Client: The target is a Streptomyces anti-anti-sigma factor: MSQGRRHLTITTVVDAEECAVLRVAGELDVHAERQFLDESGAVIAAGHRFLVLDLTALRFCDSRGLNCLLALEWLCRRMNGRLLLASLGVRVLHVLLVTRAVDALACFPTVGHALAAVPVEIRPAWPPGGTASADGGMITGADGNGGVSRDGSDSGGDDDGVKTGDTDTRRSYDQ

The starting minibinder is: QLRFDEEEDERFYEAMLRLFRAMIKKLIKNGLISPDEIPEEFEAFRRNYRLLRRIFRGIARRAQR

Consultant: Every structure and binding effect discussed here is computed rather than measured.

Client: The first design is p.Leu19His + p.Met23Arg, in binder helix 1. Leu19 grazes target Ala104, and Met23 rests against target Leu66 and Leu70.

Consultant: Predicted binding is much stronger, and this becomes the baseline. His19 has no steady contact, while Arg23 keeps both leucines and adds target Thr99. Binder Asn48 loses its hydrogen bonds to target Glu33 and Asn67. Arginine's long stem may cover the leucines while its charged tip stays solvated, but neither substitution can be credited alone.

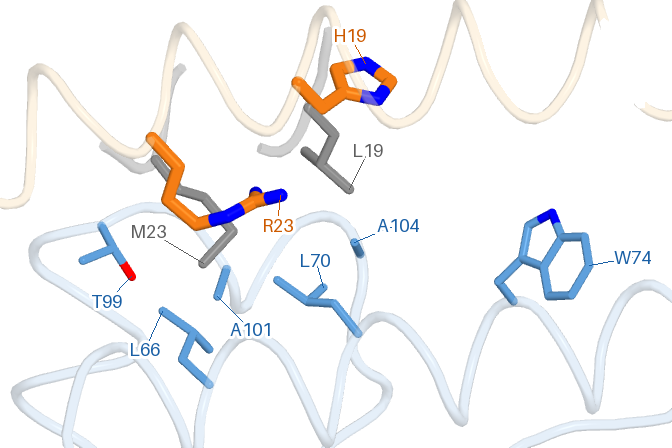
The p.Leu19His + p.Met23Arg pair near target Leu66, Leu70, Thr99 and Ala104, with old side chains gray, new ones orange and target residues blue. Here and below, any dashes link polar atoms that lie close in one sampled model; some don't hold up in repeat predictions, and the text doesn't count them.

Client: What about p.Arg23Lys + p.Arg47Tyr? Arg23 covers target Leu66, Leu70 and Thr99; Arg47, in helix 2, forms a salt bridge with target Glu33 near target Arg64.

Consultant: Predicted binding is much weaker, with no reliable pose. Lysine's shorter reach or tyrosine's missing charge could be responsible.

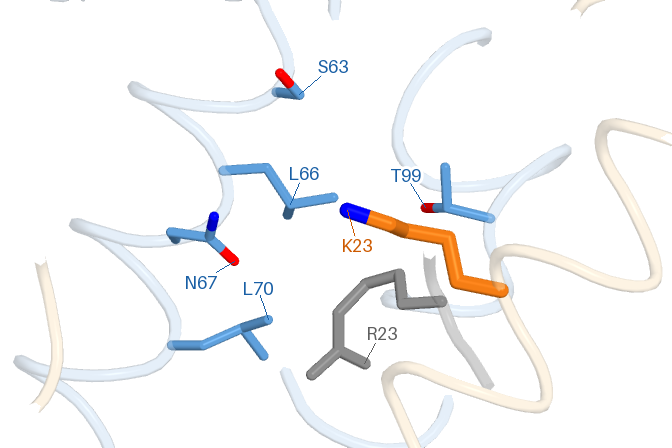
The p.Arg23Lys site beside target Leu66, Leu70 and Thr99.

Client: And p.Leu27Ile + p.Leu32Phe? Leu27, in helix 1, meets target Ser63 and Thr99; loop residue Leu32 skims target Val95, Val98 and Thr99.

Consultant: These give much weaker predicted binding and an uncertain placement. Both remain hydrophobic, so altered branching or bulk may be the problem.

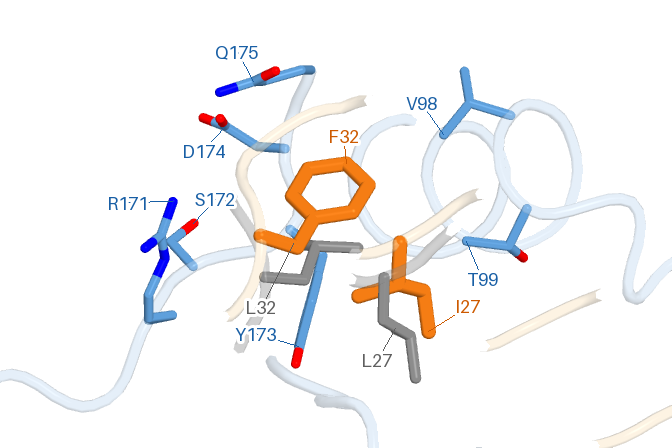
The p.Leu27Ile + p.Leu32Phe pair with target Val98, Thr99 and Arg171 through Gln175.

Client: In p.Met16Ile + p.Phe56Ile, Met16 of helix 1 starts against target Trp74, and Phe56 of helix 2 against target Leu75, Arg78 and Met79. What happens?

Consultant: Binding is predicted to be much weaker. Both isoleucines touch target Trp74, and binder Ile55 and Ile56 meet target Leu75, but position 56 loses the arginine and methionine. The ring's reach may matter, though the two effects cannot be separated.

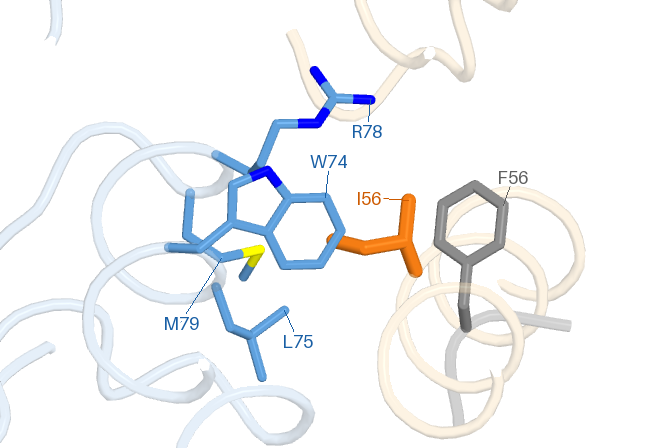
The p.Phe56Ile site among target Trp74, Leu75, Arg78 and Met79.

Client: How does p.Ile59Trp fare? Ile59, in helix 2, touches target Ile44, Ala45 and Met79.

Consultant: Predicted binding is weaker. Trp59 retains only target Met79, which binder Leu2 loses, although binder Leu52 gains target Leu72. The indole is perhaps too bulky here.

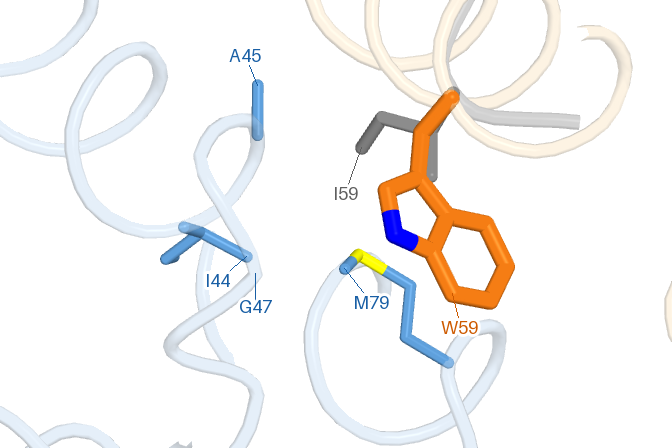
The p.Ile59Trp site beside target Ile44, Ala45 and Met79.

Client: Take p.Phe20His + p.Asn30Tyr, in helix 1. Phe20 brushes target Asn67, and Asn30 lies against target Val98.

Consultant: Predicted binding is essentially unchanged, so the baseline stays. Both new residues keep those contacts. Binder Asn48 regains its hydrogen bond to target Glu33, while binder Glu41 loses its salt bridge to target Arg64, so gains and losses may cancel.

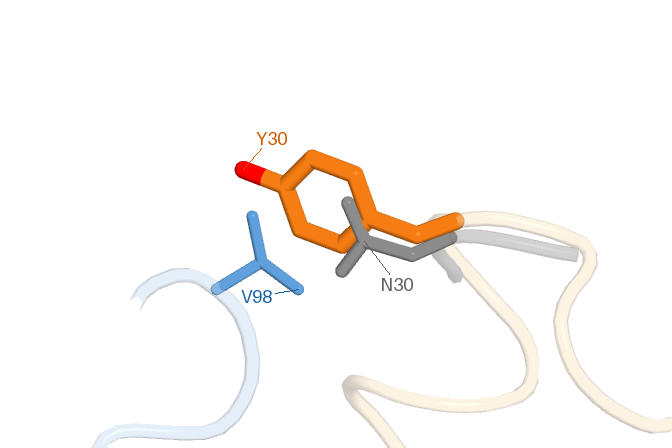
The p.Asn30Tyr site next to target Val98.

Client: What of p.Phe56Lys, replacing the ring against target Leu75, Arg78 and Met79?

Consultant: Much weaker binding is predicted, without a dependable pose. Lysine probably sacrifices ring packing while bringing positive charge near target Arg78.

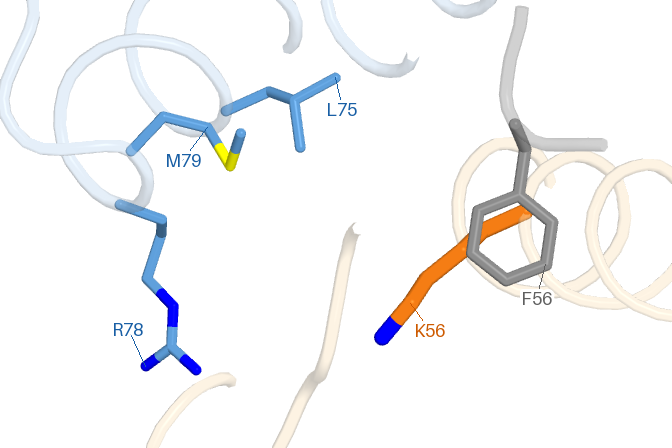
The p.Phe56Lys site with target Leu75, Arg78 and Met79.

Client: And p.Leu17Arg? Leu17, in helix 1, has no steady target contact.

Consultant: Predicted binding is stronger, so Arg17 joins His19 and Arg23 in the baseline. It makes no steady contact either, but binder Glu8 gains a salt bridge to target Arg78, binder Asn48 a hydrogen bond to target Glu33, and binder Leu52 contact with target Leu72. The benefit seems indirect, perhaps because arginine suits an exposed position.

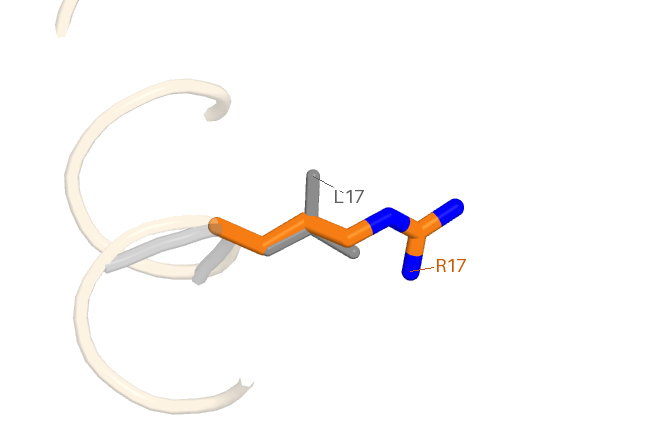
The p.Leu17Arg site, with no target residue close enough to draw.

Client: What does p.Arg21Glu do? Arg21, on the same helix, also lacks a steady target partner.

Consultant: It makes predicted binding much weaker. Glu21 has no partner either, so contacts do not explain this; the charge reversal might disturb the binder's own electrostatics.

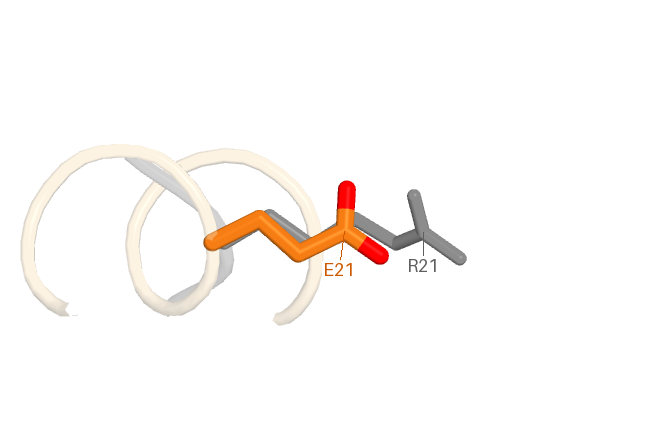
The p.Arg21Glu site, with no target residue nearby.

Client: Consider p.Arg23Trp + p.Leu52Gln. Arg23 now touches target Leu66 and Leu70; Leu52, in helix 2, nestles among target Ala71, Leu72, Trp74 and Leu75.

Consultant: Predicted binding is far weaker, and no trustworthy pose emerges. Tryptophan may crowd its site, or polar glutamine may suit the hydrophobic patch poorly.

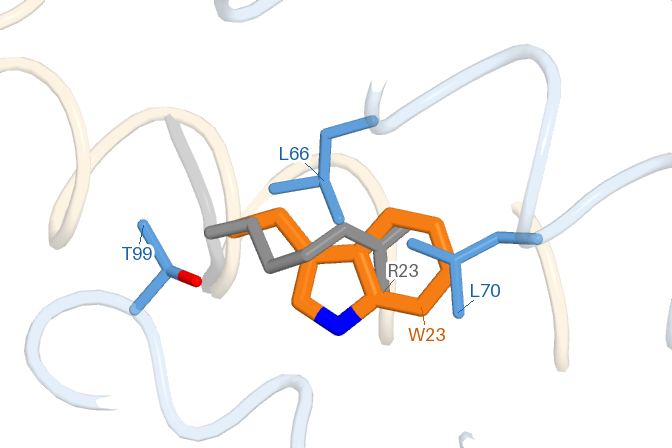
The p.Arg23Trp variant laid onto the baseline pose, beside target Leu66, Leu70 and Thr99.

Client: What about p.Phe56Asn? In this baseline, Phe56 leans on target Leu75 and Arg78.

Consultant: Far weaker binding is predicted, and the binder's position is uncertain. Asparagine is small and polar, and probably cannot cover the leucine and the arginine's stem as a ring does.

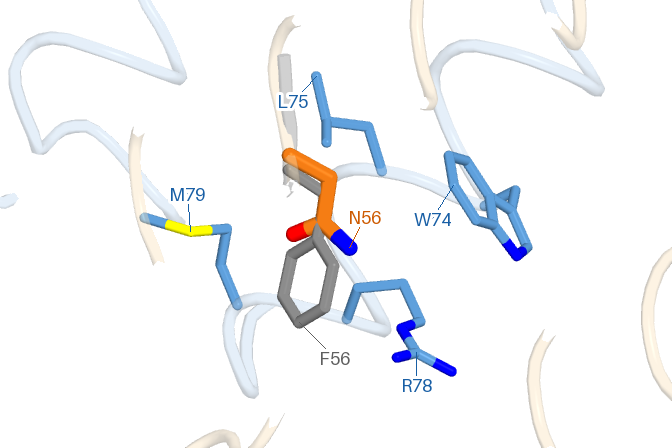
The p.Phe56Asn site near target Trp74, Leu75, Arg78 and Met79.

Client: How about p.Lys25Arg + p.Arg46Tyr? The original residues, in helices 1 and 2 respectively, make no lasting target contact.

Consultant: The pair has weaker predicted binding. Neither replacement engages the target steadily, and the salt bridge from binder Glu8 to target Arg78 disappears, suggesting an indirect effect.

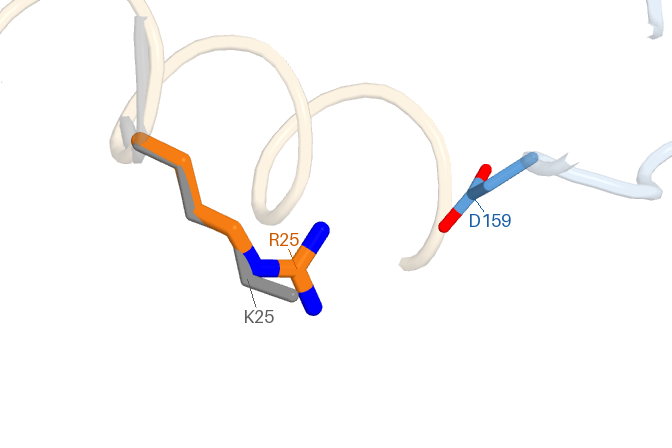
The p.Lys25Arg site near target Asp159, with the baseline binder laid onto the new pose.

Client: And p.Lys25Arg + p.Leu52Arg? Lys25 has no regular target partner, while Leu52 sits against target Ala71, Leu72, Trp74 and Leu75.

Consultant: Predicted binding comes out much weaker. Arg25 stays unengaged, and Arg52 loses target Leu72 but keeps the rest. Among other shifts, binder Tyr49 leaves target Trp74, and binder Arg23 gains a hydrogen bond to target Asn67. A charge in that hydrophobic patch is a plausible cause, although it is not isolated here.

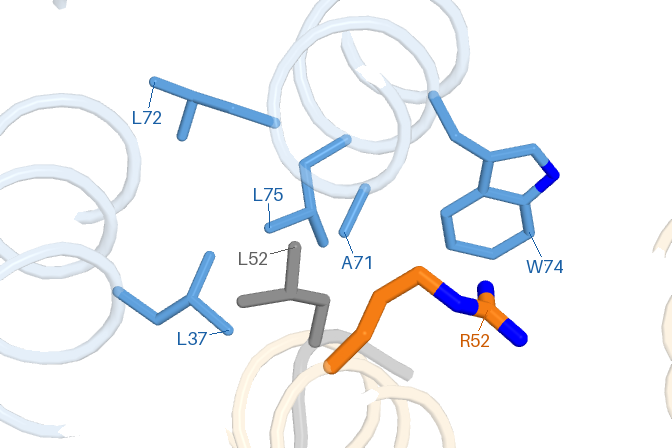
The p.Leu52Arg site among target Leu37, Ala71, Leu72, Trp74 and Leu75.

Client: What happens with p.Arg21Glu + p.Arg46Tyr? Neither arginine touches the target consistently.

Consultant: Binding is predicted to be far weaker, with no pose firm enough to read contacts from. That agrees with p.Arg21Glu alone, and may reflect the loss of positive charge.

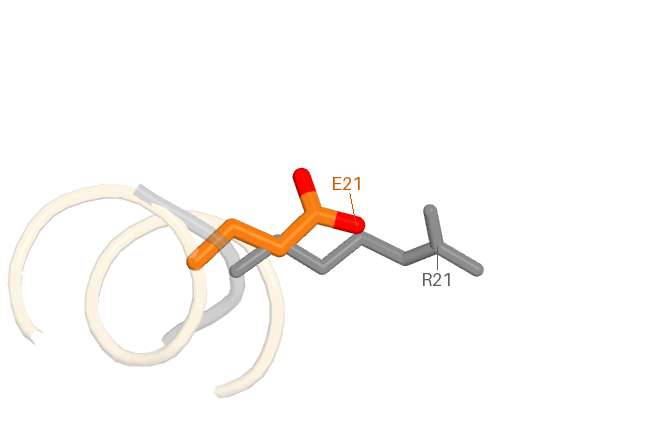
The p.Arg21Glu site in this pair, with no target residue within drawing range.

Client: And p.Arg46Tyr by itself, at that helix 2 position without a steady target contact?

Consultant: Alone, it gives much weaker predicted binding. Tyr46 finds no lasting partner, so the contacts offer no explanation. The drop is smaller alongside p.Lys25Arg, which hints at some compensation.

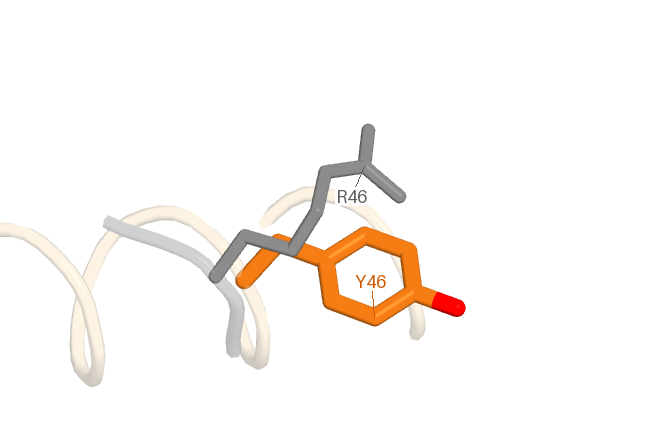
The p.Arg46Tyr site, with no target residue near enough to show.

Client: How does p.Phe20His + p.Leu52Arg do? Phe20 now has no stable target contact, and Leu52 meets target Ala71, Leu72, Trp74 and Leu75.

Consultant: The prediction is much weaker binding and an unresolved placement. His20 is tolerated in the earlier pair with Tyr30, whereas every design replacing Leu52 with a polar or charged residue fares badly. Suspicion therefore falls on Arg52, without proof.

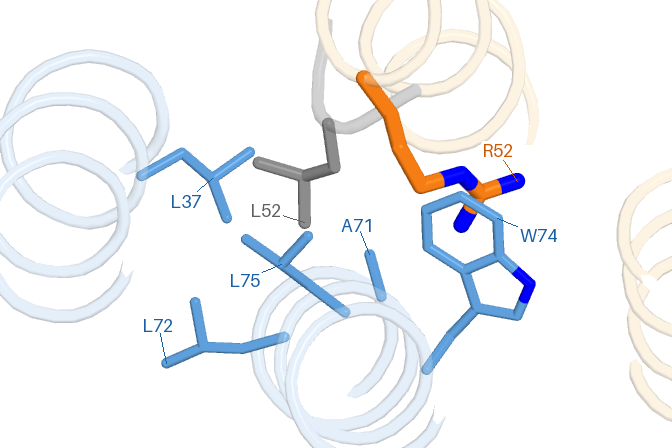
The p.Leu52Arg variant laid onto the baseline pose, near target Ala71, Leu72, Trp74 and Leu75.

Client: What of p.Asp9His + p.Arg23Tyr? Asp9, in helix 1, lightly touches target Trp74 and Arg78, and Arg23 lies across target Leu66 and Leu70.

Consultant: Predicted binding is far weaker, and the pose is unreliable. A rigid ring may fit position 23 poorly, or removing a negative charge near target Arg78 may hurt.

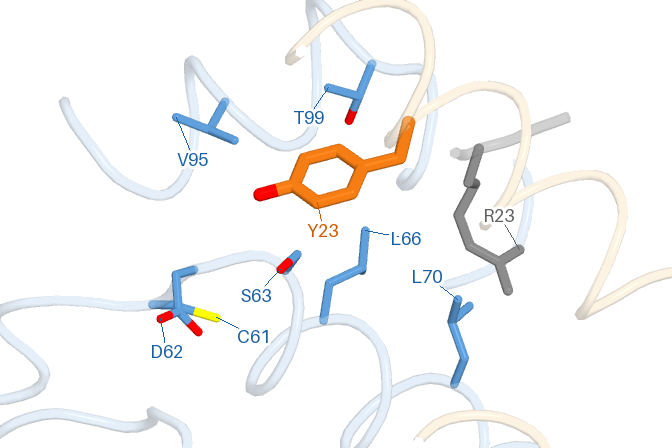
The p.Arg23Tyr site beside target Ser63, Leu66, Leu70 and Thr99.

Client: Which design is best overall?

Consultant: The one carrying p.Leu17Arg + p.Leu19His + p.Met23Arg. Its predicted binding is much stronger than the starting design's, and its interface is modelled with confidence. Its sequence is: QLRFDEEEDERFYEAMRRHFRARIKKLIKNGLISPDEIPEEFEAFRRNYRLLRRIFRGIARRAQR

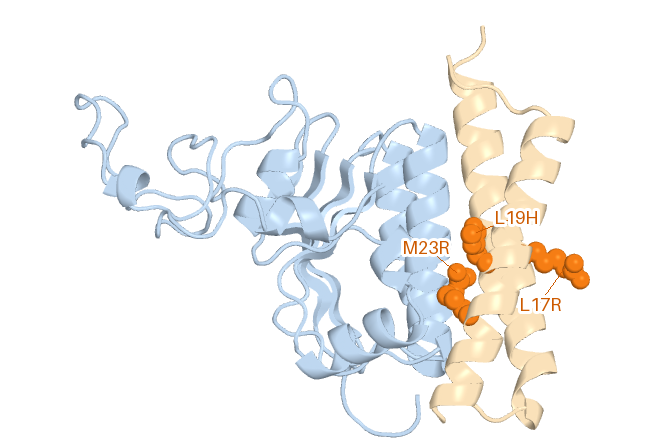
The whole final complex, target pale blue and binder pale orange, with the side chains that differ from the start as orange spheres.

Client: So what does this target want from a binder?

Consultant: The predictions favor two helices presenting well-fitted hydrophobic side chains. On binder helix 2, that means Leu52 against target Ala71, Leu72, Trp74 and Leu75, aromatic Phe56 against target Leu75 and Arg78, and compact Ile59 against target Ala45 and Met79. On helix 1, binder Phe12 and Met16 cover target Trp74, and binder Leu27 meets target Ser63 and Thr99. Long, flexible Arg23 appears to suit target Leu66 and Leu70, though that position only ever changes alongside another.

Polar links complete the modelled interface: binder Glu8 to target Arg78, binder Glu41 to target Ser63, and binder Arg47 and Asn48 to target Glu33. Arginine is also favored at binder positions 17, 21 and 46, despite making no steady target contact.

The predictions argue against replacing the ring at 56, putting tryptophan at 59, or using glutamate at 21 or tyrosine at 46. Less certainly, since the evidence comes from paired substitutions, they disfavor polar or charged residues at 52 and lysine or aromatic residues at 23.